Interviewer: This site on the ribosomal processing cysteine protease Prp mixes greasy side chains with charged ones. How does a nanobody cover the first kind without leaving the second stripped of water and short of partners?

The target sequence is: MINVEITERSIRLSGHACRKASDGIDRACAAVSALTCSLINSLQDLTHDRVQAMAESGMTVIRWENLSDGGKLLVDSWFLGLTDVNREYNCIEFQK

The starting nanobody is: QVQLVETGGGLVQPGGSLRLSCTASGFTFDDYSMRWVRQAPGKGLEWLSGIDAVGSKTTYADSVKGRFTISRDNAKNTLYLQMNSLQPDDTAVYFCAAAFGVFLYGADDLDSLDYWGQGTQVTVSS

Folding the sequences together gives this model.
């Protein structure tokens, strides 16, 4: 399970999807990682929001003081993408 | 089946107060930012207020700021509007509406709202 927490000033992902296919590839983990990397880069390079990102195996944290309206849209686009991954793999717990 | 159901409308005298409720079902309520919108007789839709998914940020139209308070209780899947100092021109049908996402952006953009309630009538009259 990947635990996802979204707050006014942060995103936290912890854990692993644990959805390895017979070929040993966890496609759900790969999808979540790709969407999260895309989010970090989009906040920095497209909307130019000031964010601090730390990522290591099984833990990703993104923090900000304020997001632009574009940054908020990008976070909610990423969140929508995670709900799509979760519909297929049932591997994400959203914490509020 | 997605539903938003408004309750708490009615007849009230000028200067009075009402509390509207909007109960949600059929979707994950705390994934959605919420709005209150009204339609006065013979007029278009007027955005009144918005609240983010966790309830930490709120916005108000100038016409209701200081008199109306938006809030939500995510454990009960319910949105609220506390209306104080009501005047005859507050007479309208009041709707709750929802948009996907944690954050409140474009709150007054009525075209971006995913779900709407049926509305509840508020009448302010002597």
């Amino acid at each position: 399970m990947i635990n996802v927490e979204i707050t006014e000033r942060s995103i936290r992902l912890s854990g692993h999807a644990c959805r390895k296919a017979s070929d040993g590839i966890d496609r759900a983990c790969a999808a979540v990682s790709a969407l999260t990397c895309s989010l970090i880069n989009s906040l920095q390079d497209l909307t130019h929001d000031r964010v601090q990102a730390m990522a290591e195996s099984g833990m990703t944290v993104i923090r900000w003081e304020n997001l632009s309206d574009g940054g908020k849209l990008l976070v909610d686009s990423w969140f929508l993408g995670l709900t799509d991954v979760n519909r297929e793999y049932n591997c994400i717990e959203f914490q509020k | 089946q997605v539903q938003l159901v408004e309750t708490g409308g009615g007849l009230v005298q000028p200067g009075g107060s009402l509390r509207l409720s909007c109960t949600a079902s059929g979707f994950t309520f705390d994934d959605y930012s919420m709005r209150w919108v009204r339609q006065a007789p013979g007029k278009g839709l007027e955005w009144l207020s918005g609240i983010d998914a966790v309830g930490s940020k709120t916005t108000y139209a100038d016409s209701v700021k200081g008199r109306f308070t938006i809030s939500r209780d995510n454990a009960k899947n319910t949105l609220y509007l506390q209306m104080n100092s009501l005047q005859p021109d507050d007479t309208a049908v009041y709707f709750c509406a929802a948009a996907f996402g944690v954050f409140l952006y474009g709150a007054d953009d009525l075209d971006s709202l995913d779900y709407w309630g049926q509305g509840t009538q508020v009448t302010v009259s002597s």

Designer: Mostly with its CDR3 loop. Numbering each chain sequentially, without an antibody scheme, binder Phe100, Val102, Phe103 and Tyr105 lie against a helical stretch of the target from Lys72 to Leu80. CDR1 reaches the target's Phe79 and Lys96, and CDR2 its Glu8. All the structures and binding outcomes here are computational estimates, and none has been measured.

Interviewer: In CDR1, Asp30 makes a backbone hydrogen bond to target Lys96. What does Asp30Trp do?

Designer: It is expected to hurt badly, and the mutant has no reliable placement on the target. A bulky, uncharged indole is probably a poor substitute for a small acid beside a lysine.

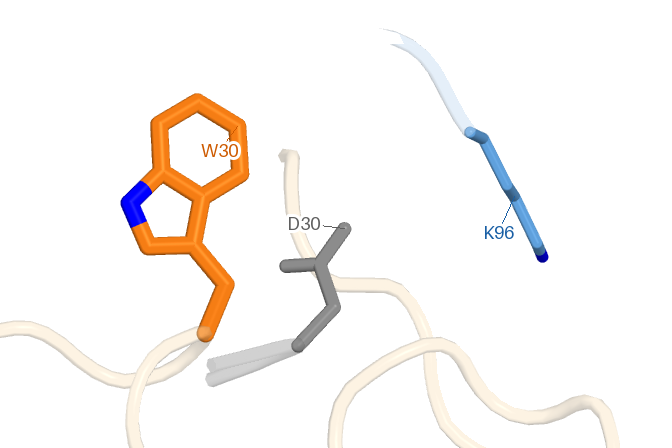
Asp30Trp is shown near target Lys96, with the old side chain gray, the new one orange and the target blue. Throughout, dashed lines are the polar contacts of just the one model drawn; some don't hold up in repeat predictions, and the text doesn't count them.

Interviewer: In CDR3, Val102 rests on target Phe79 and makes a backbone hydrogen bond to Asp76. How does Val102Phe fare?

Designer: It is a large predicted loss, leaving the complex uncertain. Phenylalanine is hydrophobic too, so the trouble may be the size or rigidity of its ring.

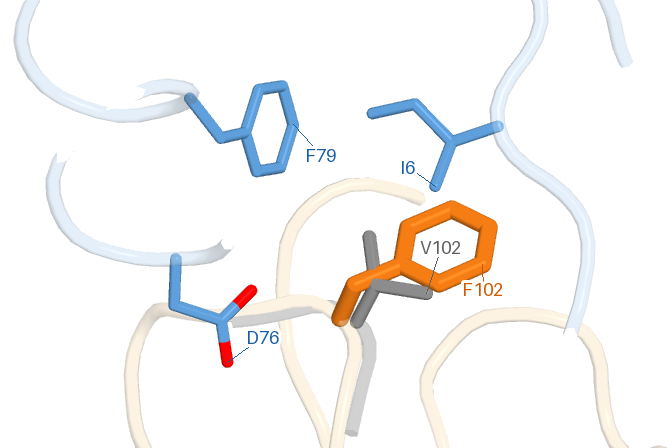
Val102Phe is shown with target Ile6, Asp76 and Phe79.

Interviewer: Its neighbor Phe103 lies against target Lys72 and Val75, with its own backbone hydrogen bond to Asp76. What about Phe103Met?

Designer: That is predicted to be strongly deleterious. No dependable binding arrangement emerges, perhaps because a flexible chain braces the loop less well than a flat ring.

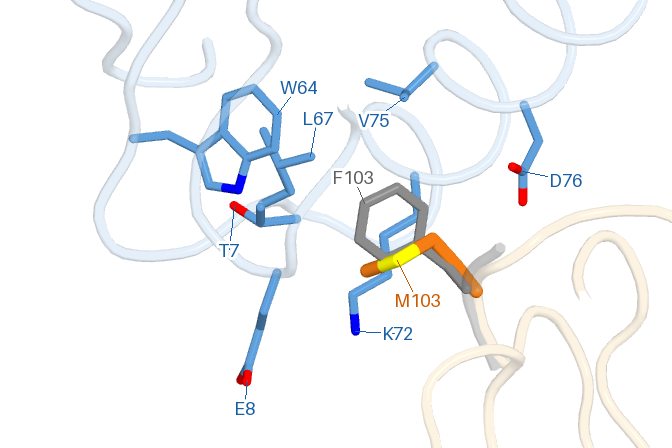
Phe103Met is shown among target residues including Trp64, Lys72, Val75 and Asp76.

Interviewer: Back at Val102, beside target Phe79, what happens with Val102Leu?

Designer: It brings a large predicted gain and becomes the running best. Leucine keeps valine's contacts and also reaches target Ile6 and Lys96. Elsewhere, binder Asp30 gains a salt bridge to Lys96, and binder Tyr105 meets target Asp69. Leucine seems to fill space that valine cannot reach, in a shape that fits better than phenylalanine's.

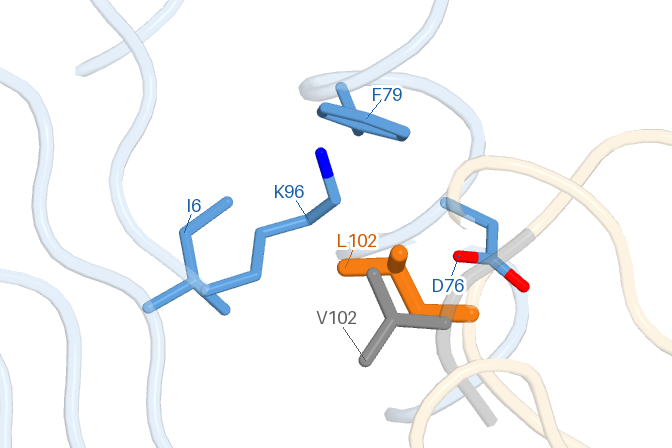
Val102Leu is shown with target Ile6, Asp76, Phe79 and Lys96.

Interviewer: With Leu102 carried forward, Ser56 in CDR2 only grazes target Glu8. And Ser56Thr?

Designer: It is predicted to be neutral, so serine stays. Threonine brushes Glu8 just as lightly, and its extra methyl apparently finds little to do.

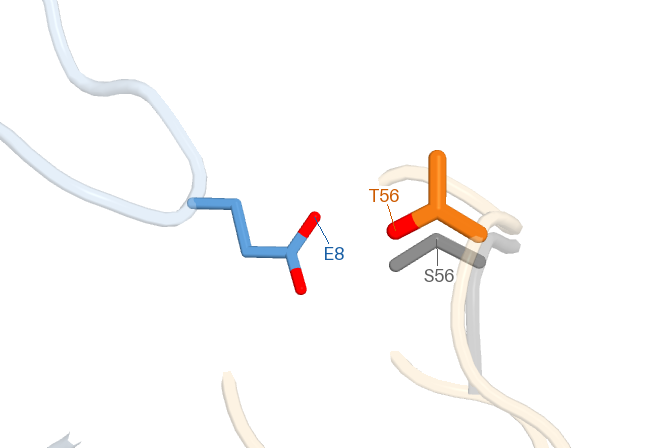
Ser56Thr is shown beside target Glu8.

Interviewer: Tyr105 in CDR3 lies across target Asp69, Lys72, Leu73 and Asp76, and hydrogen bonds to Asp76. What comes of Tyr105Gly?

Designer: A large loss is predicted, with no trustworthy model of the complex. Glycine removes the whole side chain and loosens the backbone, and either could be responsible.

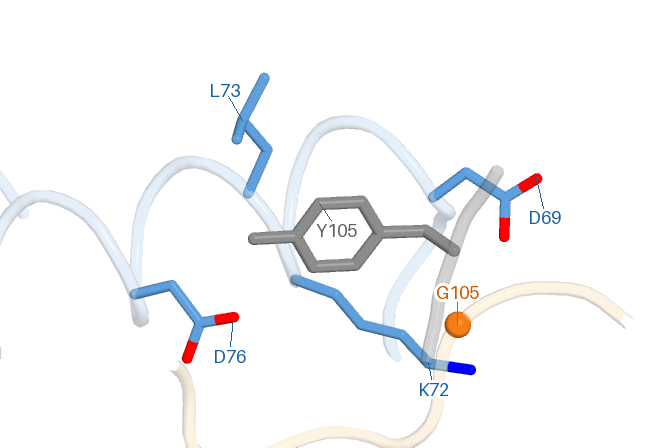
Tyr105Gly is shown with target Asp69, Lys72, Leu73 and Asp76.

Interviewer: Binder Phe103 still covers target Lys72 and Val75. How does Phe103Val compare?

Designer: It is expected to hurt severely, and where the mutant would sit is unclear. A short, branched side chain probably cannot span the surface that the ring covers.

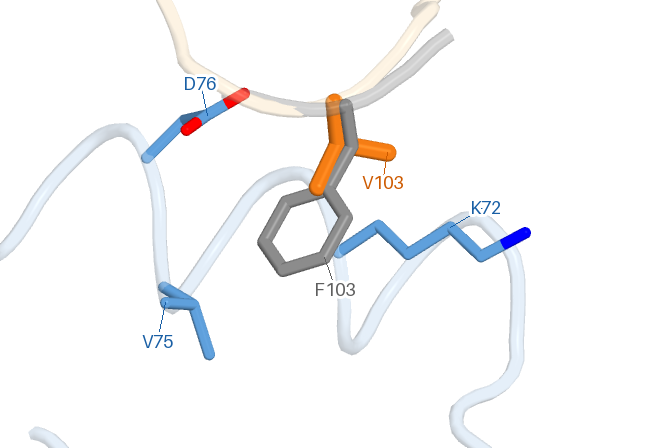
Phe103Val is shown with target Lys72, Val75 and Asp76.

Interviewer: Gly101, also in CDR3, makes only glancing contact with target Asp76. What of Gly101Asn?

Designer: The edit is predicted to be highly deleterious, with no convincing fit to the target. So faint a contact does not explain that. Glycine may permit a bend or close approach that the neighboring backbone hydrogen bonds require.

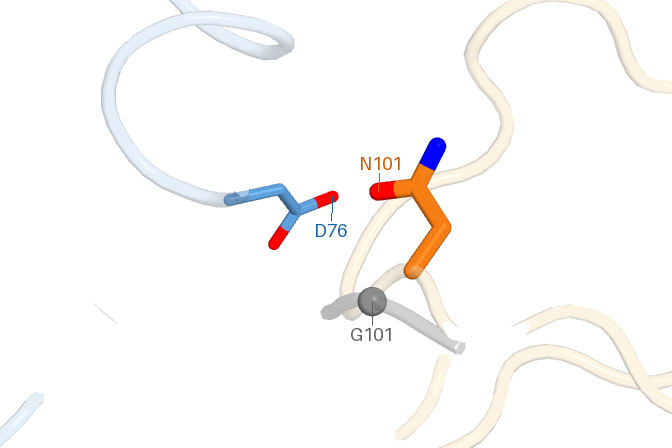
Gly101Asn is shown beside target Asp76.

Interviewer: Ser33 in CDR1 has no lasting contact with the target. What does Ser33Ala do?

Designer: It is a predicted loss. Alanine makes no consistent contact either, although binder Lys57 now leans on target Glu8. The contacts leave the loss unexplained; possibly the hydroxyl supports the nanobody's own loops.

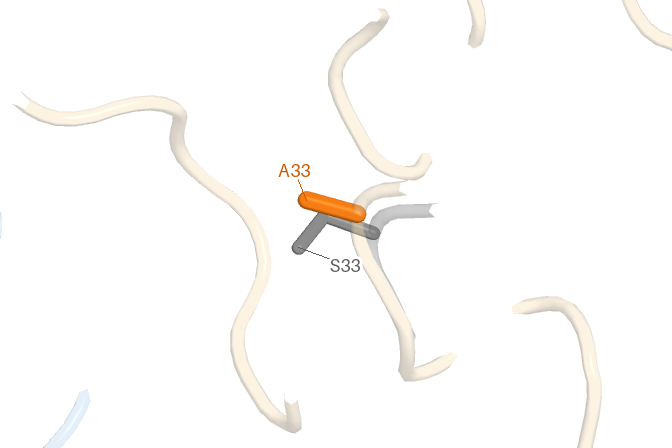
Ser33Ala is shown with no target residue near enough to draw.

Interviewer: What if Phe103Met replaces the ring against target Lys72 and Val75 now that Leu102 is present?

Designer: It is again expected to hurt greatly, and the placement is again unreliable. Leucine next door does not appear to compensate for the missing ring.

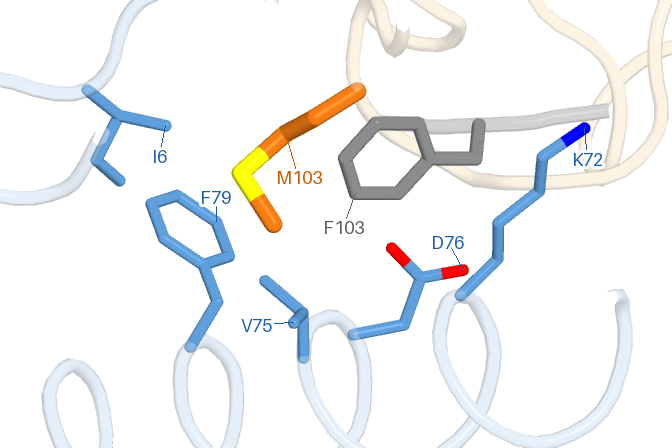
Phe103Met is shown with target Ile6, Lys72, Val75, Asp76 and Phe79.

Interviewer: Binder Asp30 sits against target Lys96 and forms a salt bridge with it. How about Asp30Asn?

Designer: That is predicted to be deleterious. Asparagine has no stable contact with the target, and Lys96 also loses its salt bridge with binder Asp31 and its packing with binder Leu102. Since the shape hardly changes, the charge probably holds this lysine where its other partners can use it. That also fits the tryptophan result.

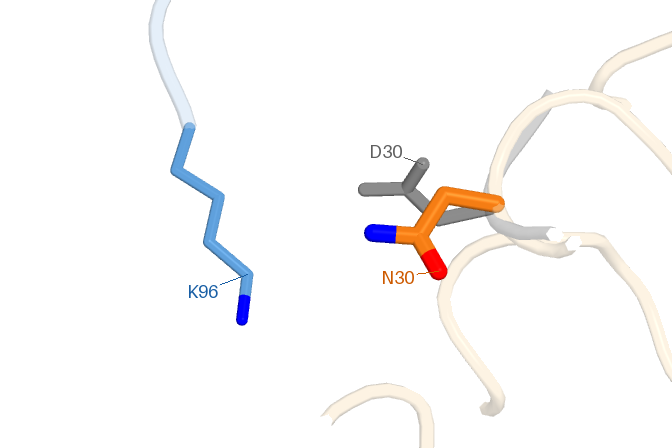
Asp30Asn is shown beside target Lys96.

Interviewer: Val54 in CDR2 makes no persistent contact with the target. What happens with Val54Phe?

Designer: It is expected to help, and joins Leu102 in the running best. The ring settles against target Ile6, Thr7 and Glu8, where a strand runs into a loop. It likely crosses a gap too wide for valine and covers the nonpolar parts of those residues.

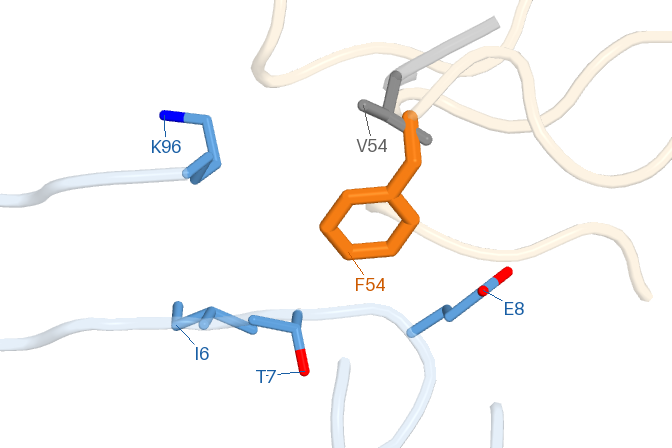
Val54Phe is shown with target Ile6, Thr7, Glu8 and Lys96.

Interviewer: Binder Phe103 now touches target Glu8 as well as Lys72 and Val75, and keeps its backbone bond to Asp76. And Phe103Pro?

Designer: The result is a large predicted loss, without a well-defined complex. Proline lacks the aromatic ring, restricts the backbone and has no amide hydrogen to donate, so it could spoil both the packing and the hydrogen bond.

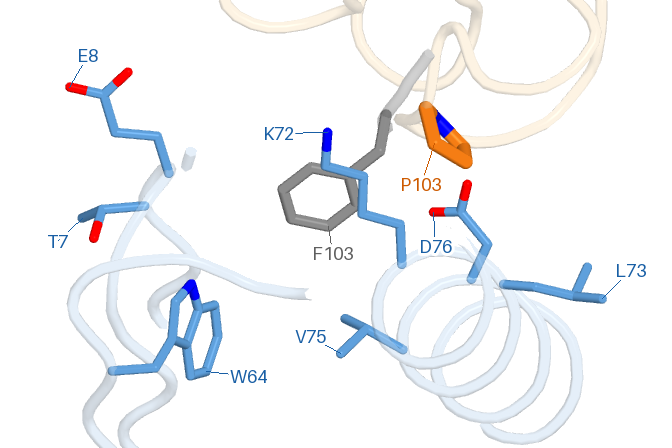
Phe103Pro is shown among target residues including Glu8, Lys72, Val75 and Asp76.

Interviewer: Starting from those same contacts, how does Phe103Val do alongside Phe54?

Designer: It is still predicted to be strongly deleterious, and the mutant cannot be placed with confidence. The added CDR2 packing apparently cannot offset valine's short reach.

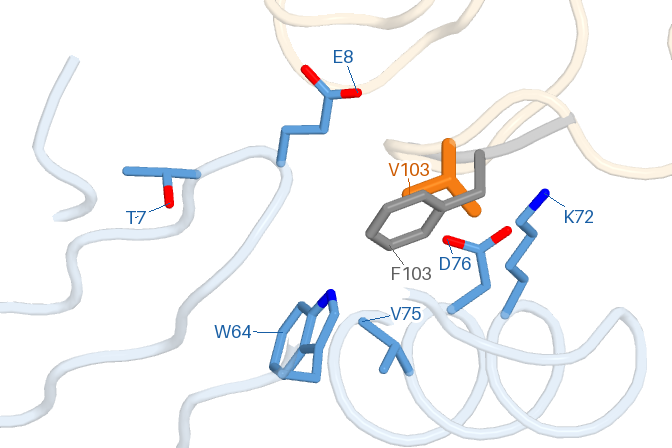
Phe103Val is shown among target residues including Glu8, Trp64, Lys72 and Val75.

Interviewer: And Phe103Met in this running best, replacing the ring on target Glu8, Lys72 and Val75?

Designer: It is expected to hurt, though less sharply than before. Methionine lies against target Lys72, Val75 and Asp76 and keeps the backbone hydrogen bond, but misses Glu8. Binder Phe54 may steady the complex enough to accommodate a long, flexible substitute, yet phenylalanine is still preferred and stays.

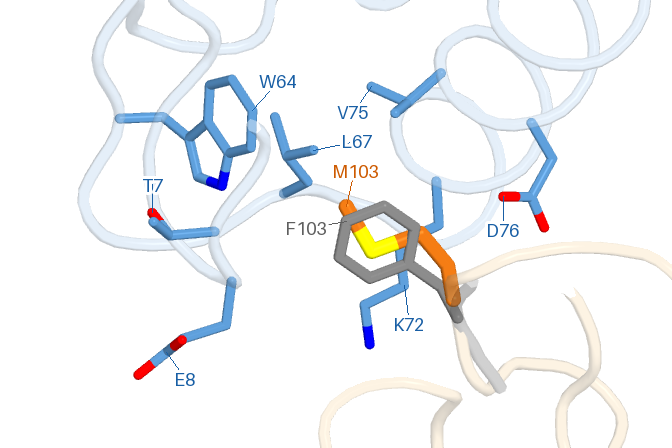
Phe103Met is shown among target residues including Glu8, Lys72, Val75 and Asp76.

Interviewer: Binder Tyr105 still spans target Asp69, Lys72, Leu73 and Asp76, hydrogen bonding to Asp76. What does Tyr105Phe change?

Designer: It gives a predicted loss. The ring stays on Lys72 and Leu73, but the hydrogen bond and the packing against both aspartates disappear. Set beside the heavier loss with glycine, this suggests that ring and hydroxyl each contribute.

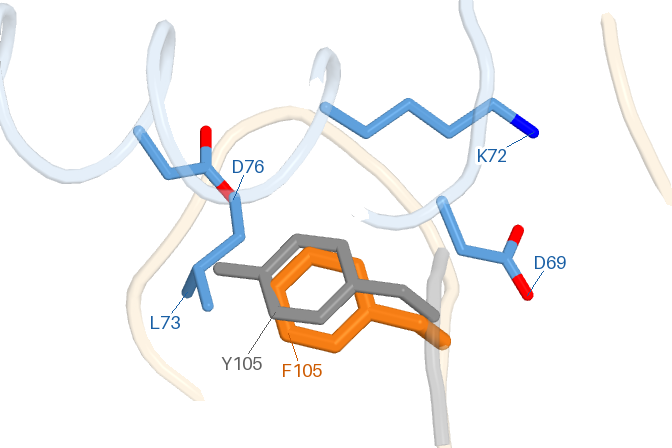
Tyr105Phe is shown with target Asp69, Lys72, Leu73 and Asp76.

Interviewer: Lys57 in CDR2 forms a salt bridge with target Glu8 in the starting design, but in the running best it merely skims target Asn66. What about Lys57Asp?

Designer: The edit is predicted to be beneficial and is kept. Aspartate forms a salt bridge with target Lys72. Reversing the charge probably trades a poorly used positive group near that lysine for one that attracts it.

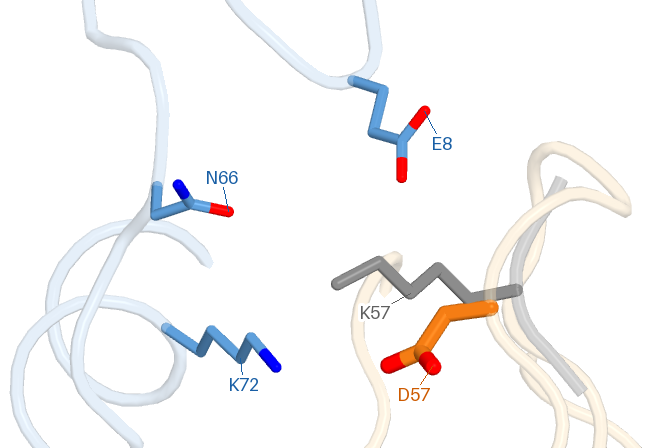
Lys57Asp is shown with target Glu8, Asn66 and Lys72.

Interviewer: Which design comes out best overall?

Designer: The one carrying Val102Leu, Val54Phe and Lys57Asp. It is a large predicted gain over the start, with a confidently modelled interface.

Its sequence is: QVQLVETGGGLVQPGGSLRLSCTASGFTFDDYSMRWVRQAPGKGLEWLSGIDAFGSDTTYADSVKGRFTISRDNAKNTLYLQMNSLQPDDTAVYFCAAAFGLFLYGADDLDSLDYWGQGTQVTVSS

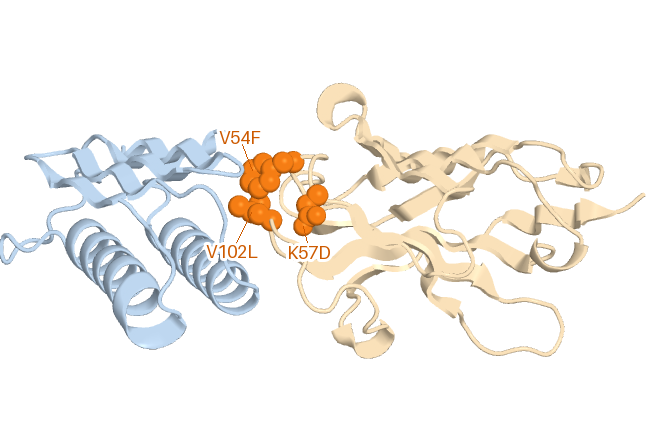
The whole final complex is shown with the target pale blue, the binder pale orange and the side chains that differ from the start as orange spheres.

Interviewer: So what does this target want from a binder?

Designer: The predictions favor a closely fitted, hydrophobic CDR3 that also satisfies target Asp76, through backbone hydrogen bonds at binder positions 102 and 103 and the hydroxyl of Tyr105. They prefer glycine at 101, leucine over valine or phenylalanine at 102, phenylalanine at 103 and tyrosine at 105. Binder Phe100 covers target Phe79 and Leu80, though no mutant tests its importance.

Around that core, they favor an aromatic ring at binder position 54 to reach target Ile6 through Glu8, and acids facing the target's lysines: Asp30, alongside the untested Asp31, for Lys96, and Asp57 for Lys72. They argue against removing the charge at binder position 30, giving up the ring at 103, or dropping the hydroxyl at 105. They also favor keeping binder Ser33 and Gly101, since even residues with little or no target contact can matter to predicted binding.